Substitutions in a minibinder against a Deferribacterales transcriptional repressor

The target is a transcriptional repressor from Deferribacterales, possibly a single domain of it.

Target sequence: MNFEESLRSKNLKVTPQRMLLLSEIRGKGHVCIDELHKLVKAVSPSVSLATIYKNVNLLVEEGLLKEIPIEGAKPVYEINVGDHVHYVCSKCGYVEDLETDSYELKKFFYEKYGKYVDSVGVMIKGTCRSCSGMNS

Starting binder sequence: SRKFRRRAYKYKDLLNEIDDEKEFERNLREAEEDLREYIERLKEQGSSEVEELEKFADEIIREIKESFRRRQSQ

Predicted starting complex, target first:
Amino acid sequence: MNFEESLRSKNLKVTPQRMLLLSEIRGKGHVCIDELHKLVKAVSPSVSLATIYKNVNLLVEEGLLKEIPIEGAKPVYEINVGDHVHYVCSKCGYVEDLETDSYELKKFFYEKYGKYVDSVGVMIKGTCRSCSGMNS
Amino acid sequence: SRKFRRRAYKYKDLLNEIDDEKEFERNLREAEEDLREYIERLKEQGSSEVEELEKFADEIIREIKESFRRRQSQ
């Protein structure tokens, strides 16, 4: 993904801070604000939590990031690349993205309930292979 | 206005976790500036909610400051 092009397409200034934020989130896949702050401070020691928070919220509002709520925990953030199913291990908190055919899901809700669906987000809770002992 | 209120509540959650006075003051100032800039944009767009949102922001900032003061006295 070309972050400069994505920022410009949303009429957002291309700044070193925004480029760093996007790069760290892409590298981690899913990251909370506190972890993101630690990662950015390793490169830019003076950065505040409020500055991180301001930029993350702006990027979510403009559709470059997605906020993923986690029950009982702080939300995590990811690069917005479209519809995904998130698998969360209820034992260790491991998060995995699963590919899905969102067309069939959107079609189902339109046909059954008459609902036009712009996007679909699904959270599946389970027990990962490590926590279930199936990797032994 | 829904986006503004959500942003203000998220700042409250963030600032309520800061116990260091210097860090609190720095982050509080930045949060106030961000909320003020948001209000100015709403004024330029002719929003009828500006006065209500200003009062809401003042209340949230007051709550943030009071919570910090209580934490410092414990």

Every structure and outcome described here is a model's prediction, and none comes from an experiment.

The first step is R7T, in helix 1 of the binder, where R7 forms a salt bridge with the target's E61. The substitution is predicted to improve binding, and the variant becomes the parent sequence, the best design so far and the basis for the next step. T7 gives up the salt bridge and only grazes the target's Y53 and N57. These contacts do not explain the gain, though a small polar side chain may simply sit more easily here than a long one.

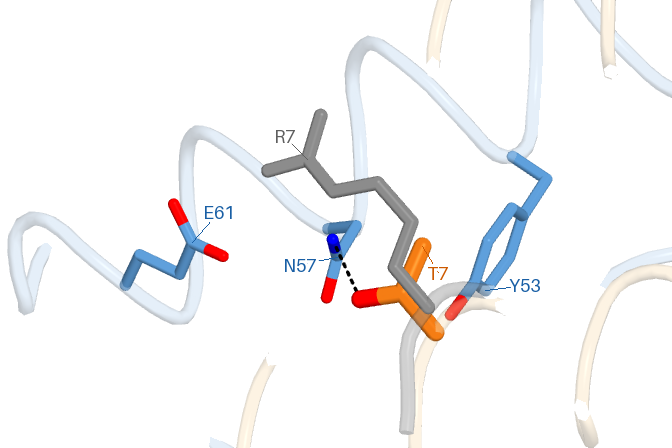
R7T, with the binder's old side chain in gray, its new one in orange, and target residues Y53, N57 and E61 in blue. The close-ups each come from a single predicted structure, whose polar contacts are dashed; only those that persist from model to model count as bonds in the text.

Next, T7L replaces that threonine, and its light contact with the target's Y53 and N57, with leucine. Predicted affinity falls sharply, so T7 stays. The model cannot place this variant on the target with confidence. Leucine is bulkier and has no hydroxyl, so it may be a poor neighbor for the polar N57.

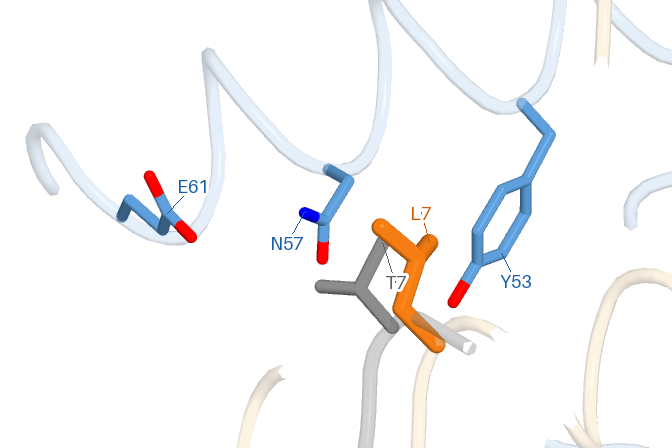
T7L beside target residues Y53, N57 and E61.

Y38R moves to helix 2 of the binder, where Y38 makes no consistent contact with the target. The calculation strongly favors this substitution, and it joins T7 in the parent sequence. R38 forms a salt bridge with the target's E61, the glutamate that R7 used to engage. The likely benefit is that an idle position now supplies a long, positively charged side chain that can reach this carboxylate.

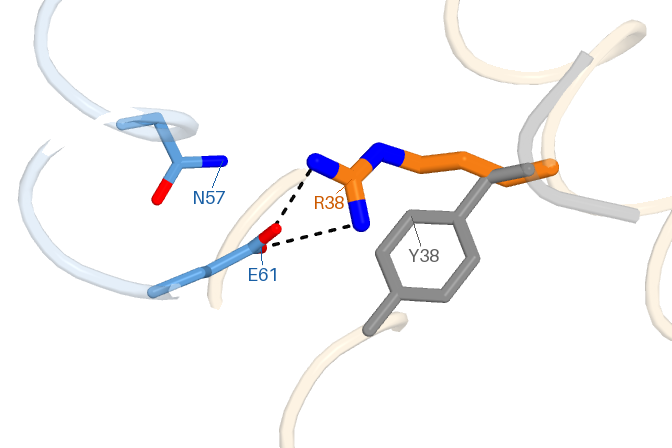
Y38R, shown with the target's N57 and E61.

Back in helix 1, Y11N exchanges a tyrosine that rests against the target's A50 and Y53 for asparagine. This is predicted to diminish binding greatly, and the parent sequence is unchanged. No reliable model of the complex emerges. A short polar amide probably cannot replace the broad ring that covers the alanine's methyl group and meets the target's tyrosine.

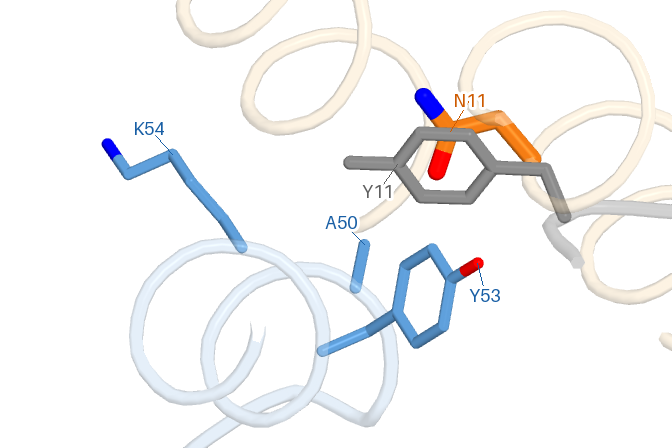
Y11N near A50, Y53 and K54 of the target.

E37K reverses the charge of a helix 2 glutamate that forms a salt bridge with the target's K54. Predicted affinity stays about level, and the substitution is not carried forward. K37 has no lasting contact with the target. The salt bridge therefore seems to contribute little, as is common for charge pairs exposed to water, and a flexible lysine can presumably turn away from K54.

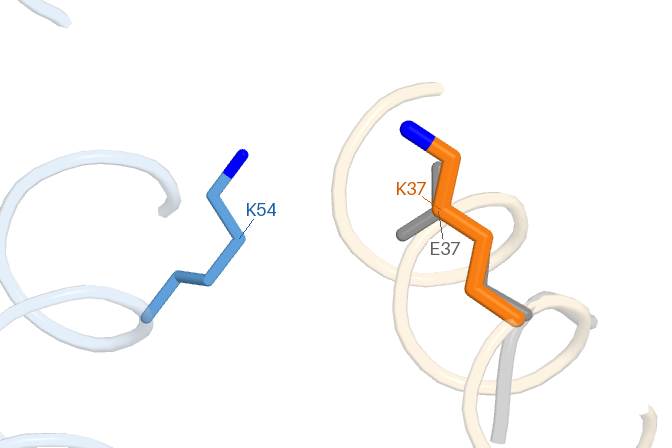
E37K and the target's K54.

At the same position, E37D keeps the negative charge that pairs with the target's K54 but shortens the side chain by a methylene. The calculation is essentially indifferent, and E37 remains. D37 does not hold a contact with the target, probably for lack of reach. Both replacements lose the salt bridge at no evident cost, which suggests that it is dispensable.

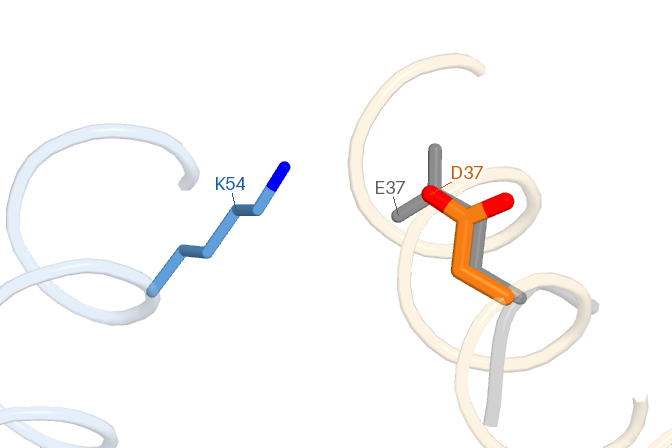
E37D, with target residue K54 drawn.

R38L puts leucine in place of the binder arginine that pairs with the target's E61. It is strongly disfavored by the calculation, so the arginine is kept. L38, like the original tyrosine, fails to engage the target. The binder's K3 picks up a salt bridge with E61 instead, but this does not make up the loss. It seems to matter where the positive charge comes from, perhaps because R38 also holds this part of helix 2 to the target.

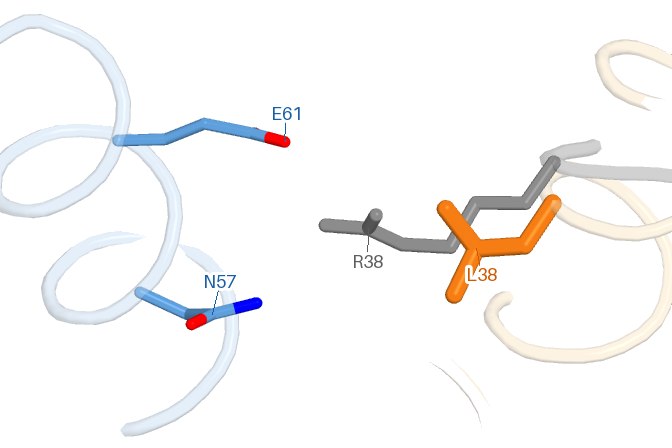
R38L alongside target residues N57 and E61.

L14R introduces a charge in helix 1, where L14 nestles against the target's I33, L49 and Y53. The substitution is predicted to impair binding severely and is dropped. The variant's position on the target is uncertain. Those target side chains form a largely hydrophobic patch, and burying a guanidinium group there would probably cost it its water without providing a good partner.

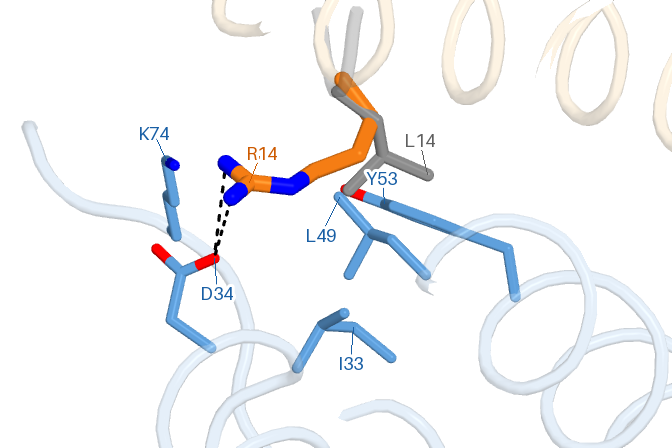
L14R among the target's I33, D34, L49, Y53 and K74.

K10R exchanges one basic residue for another in helix 1, where K10 lies against the target's Y53 and forms a salt bridge with its E67. Predicted affinity rises, and the parent sequence now carries R7T+Y38R+K10R. R10 keeps both interactions and also touches the target's P75. Its longer side chain and flat guanidinium group likely cover more of this surface while still satisfying the glutamate.

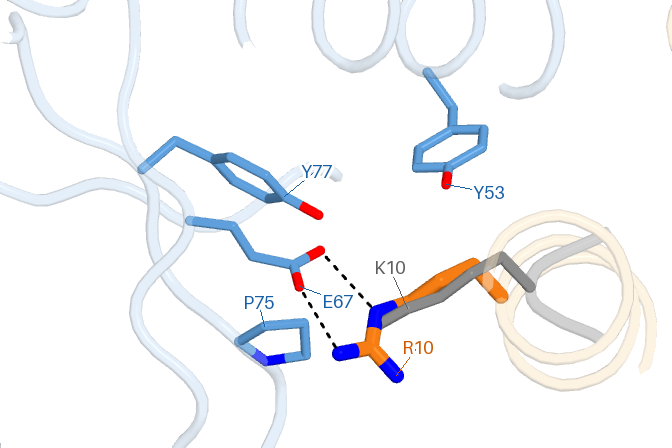
K10R with target residues Y53, E67, P75 and Y77.

Y11A trims the binder tyrosine that contacts the target's A50 and Y53 down to a methyl group. A large drop in affinity is predicted, and Y11 is retained. As with asparagine, the model finds no trustworthy arrangement of the two chains. Alanine is nonpolar and suits a helix well, so the shared problem is probably the missing bulk of the ring, more than the polarity of its replacement.

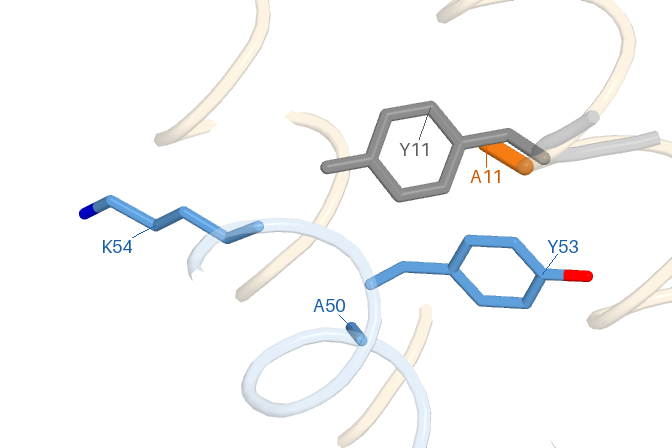
Y11A, shown with the target's A50, Y53 and K54.

N27M alters a helix 2 asparagine that hydrogen bonds to the backbone of the target's L49 and A50 and also sits against A50. The calculation heavily disfavors it, and the parent sequence keeps N27. The variant cannot be docked with any certainty. Methionine has no amide to reproduce those hydrogen bonds, and it may leave the target's backbone groups covered but unpaired.

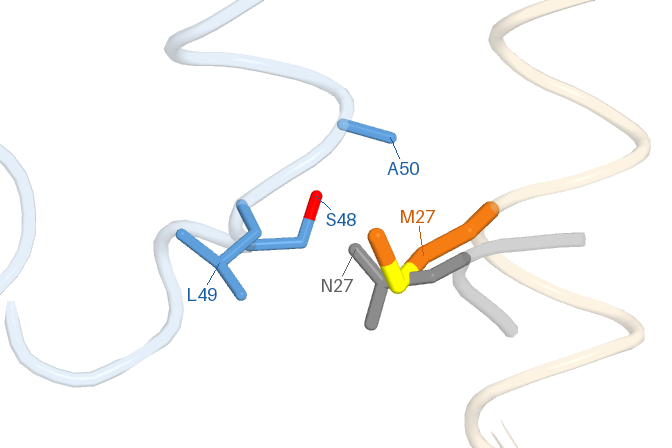
N27M next to target residues S48, L49 and A50.

K3Q removes a charge near the start of helix 1, where K3 has no persistent contact with the target in the parent sequence. Predicted binding hardly changes, and the substitution is not adopted. Q3 lies against the target's E61 and hydrogen bonds to it. With R38 already serving that glutamate, another polar contact from the flexible end of a helix may have little to add.

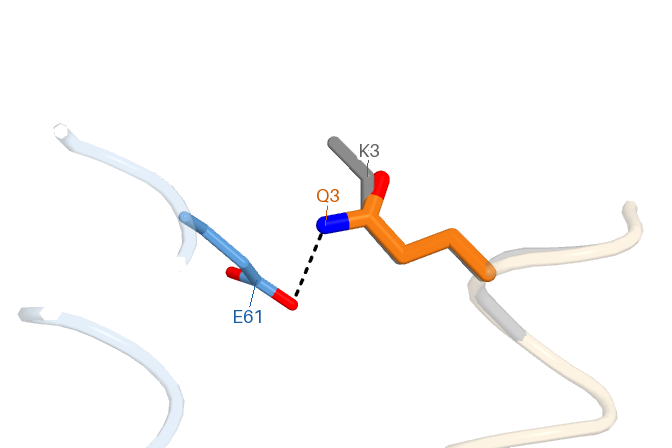
K3Q and target residue E61.

N27L offers a side chain closer in shape to the asparagine that hydrogen bonds to the target's backbone at L49 and A50. Predicted affinity falls steeply, so N27 again stays. This variant also lacks a convincing bound model. Neither a flexible nor a branched hydrophobic residue substitutes here, which points to the amide's hydrogen bonds as the important feature.

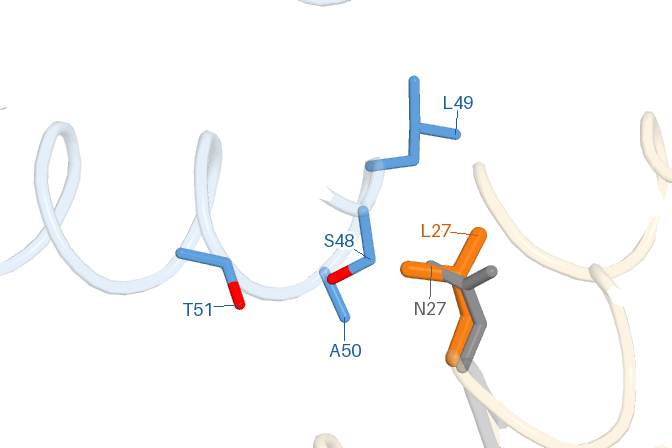
N27L, laid onto the earlier design's pose, with the target's S48, L49, A50 and T51.

E17Q neutralizes a helix 1 glutamate that forms a salt bridge with the target's K74. The calculation rates it about even with the parent sequence, which keeps E17. Q17 hydrogen bonds to the target's D34 and leans against its L49. These new contacts may roughly offset the lost salt bridge, or none of them may count for much.

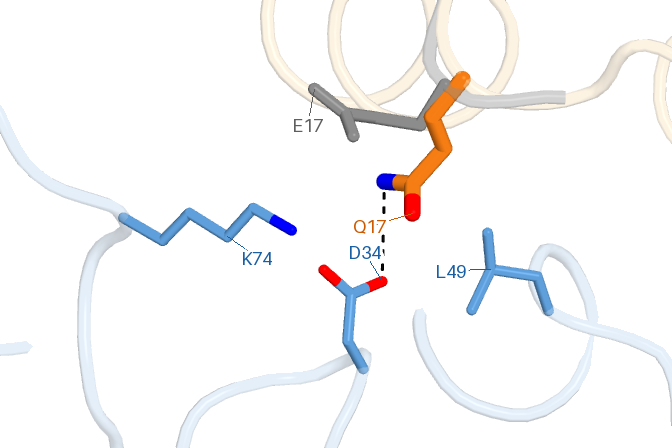
E17Q with D34, L49 and K74 of the target.

A31L enlarges a helix 2 alanine that only brushes the target's A50. It is predicted to diminish binding markedly and is set aside. L31 does make contact with the target's A50 and K54, but elsewhere the binder's R10 loses P75, its Y11 loses A50, and its L14 loses I33. The leucine appears to act as a wedge, easing helix 1 away from the target. A local gain in contact can evidently cost more across the rest of the interface.

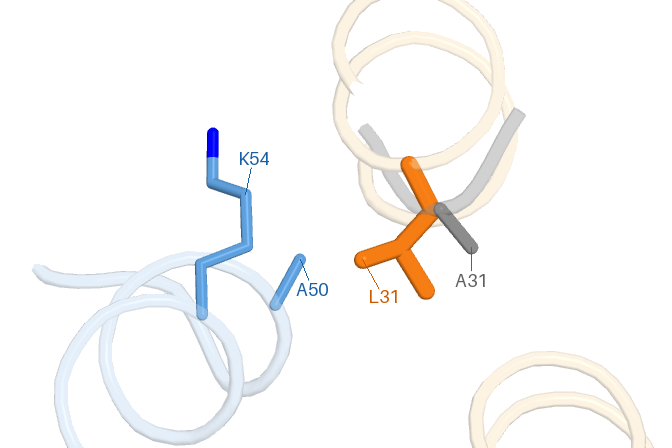
A31L beside the target's A50 and K54.

E17D shortens the acidic binder side chain that pairs with the target's K74. There is no appreciable change in predicted affinity, and E17 is kept. D17 preserves the salt bridge but lies close to the like charge of the target's D34, apparently without much penalty. Together with E17Q, this suggests a forgiving position at the edge of the interface.

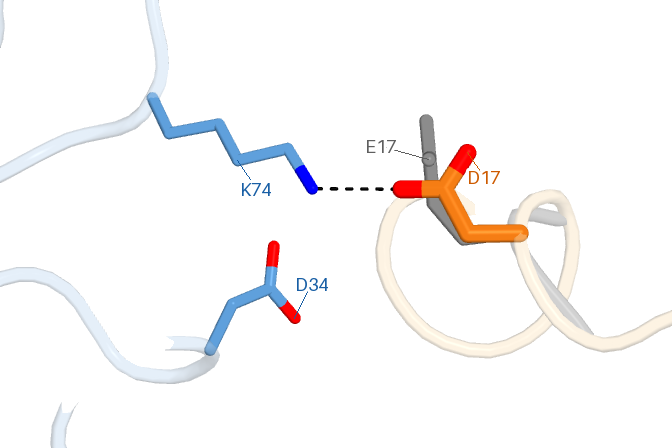
E17D, shown with target residues D34 and K74.

L14W places a large aromatic residue where the binder's leucine meets the target's I33, L49 and Y53. The calculation comes out strongly against it, and L14 remains. The model does not settle on a dependable complex. Tryptophan is hydrophobic, but its rigid indole is probably too big for the space that leucine occupies.

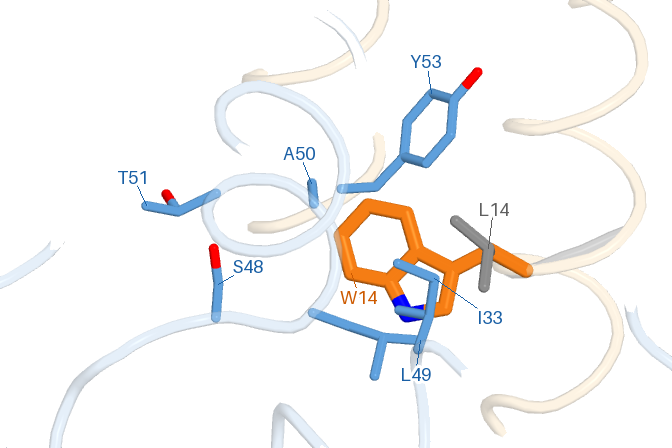
L14W, laid onto the earlier design's pose, with target residues I33, S48, L49, A50, T51 and Y53.

R10W replaces the binder arginine that contacts the target's Y53 and P75 and forms a salt bridge with its E67. This is predicted to impair binding greatly, so R10 is kept. How the variant would sit on the target is unresolved. An indole might suit tyrosine and proline neighbors, but it lacks the charge and flexibility that lysine and arginine share, and both are probably useful for engaging E67.

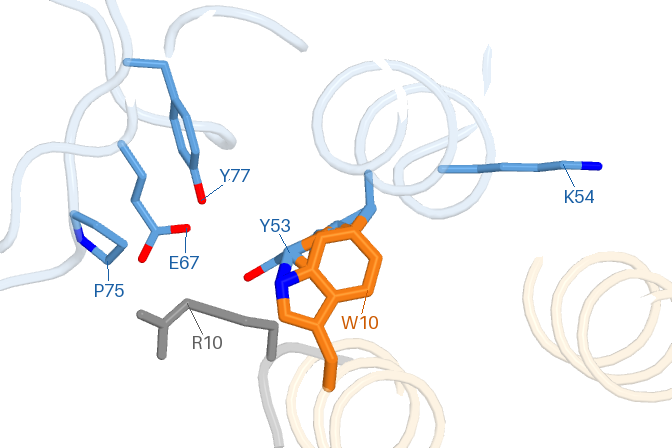
R10W near the target's Y53, K54, E67, P75 and Y77.

L14V puts a smaller aliphatic residue in place of the binder leucine that touches the target's I33, L49 and Y53. Predicted affinity falls a long way, and the parent sequence stands. V14 reaches only L49, leaving I33 and Y53 behind. Valine is likely too short, and its β-branch is also less comfortable in a helix. Taken with arginine and tryptophan, it suggests that this site selects for size as well as hydrophobicity.

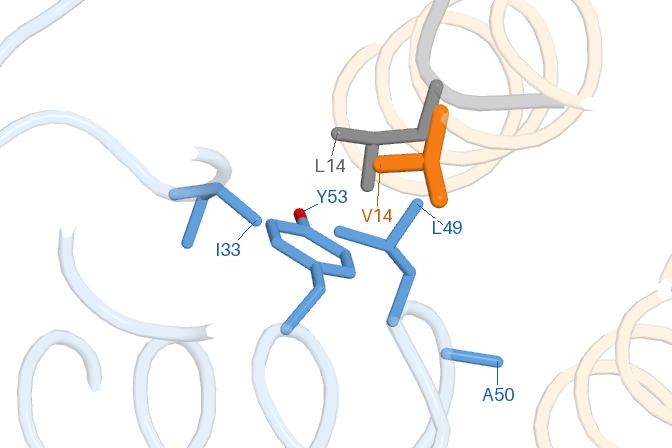
L14V among target residues I33, L49, A50 and Y53.

The best design overall is R7T+Y38R+K10R. It is strongly favored by the calculation over the starting binder, and its interface is modelled with confidence.

Final binder sequence: SRKFRRTAYRYKDLLNEIDDEKEFERNLREAEEDLRERIERLKEQGSSEVEELEKFADEIIREIKESFRRRQSQ

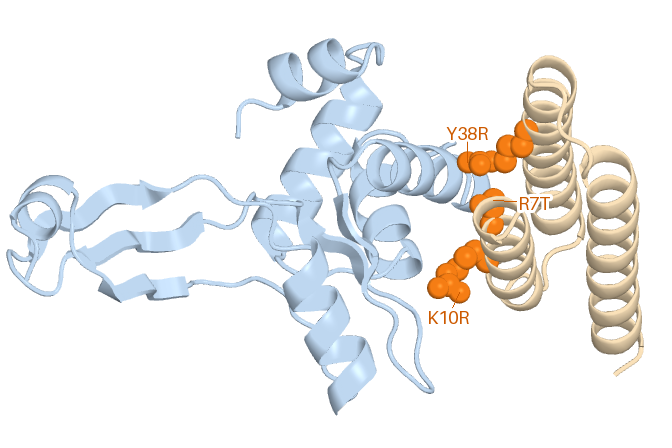
The whole final complex, with the target in pale blue, the binder in pale orange, and the side chains that differ from the start as orange spheres.

The predictions favor a binder that fits closely over the target's I33, L49, A50 and Y53. That means leucine at binder position 14 and a large ring such as tyrosine at 11. They also favor asparagine at 27, to hydrogen bond with the target's backbone at L49 and A50, and a residue as small as alanine at 31. Around this center, the target's glutamates are best met by arginines: R10 for E67, with added contact to Y53 and P75, and R38 for E61. Position 7 does best with the small, polar threonine, which hydrogen bonds to the target's N57 in the final model.

The binder's R6, I18, R26, E30 and D34 also contact the target, but they were never varied, so their importance is untested. Positions 3, 17 and 37 accept the polar and charged replacements tried, with no clear gain. What the predictions warn against is shrinking Y11, changing the size or charge of L14, adding bulk at 31, or putting hydrophobic side chains in place of T7, R10, N27 or R38.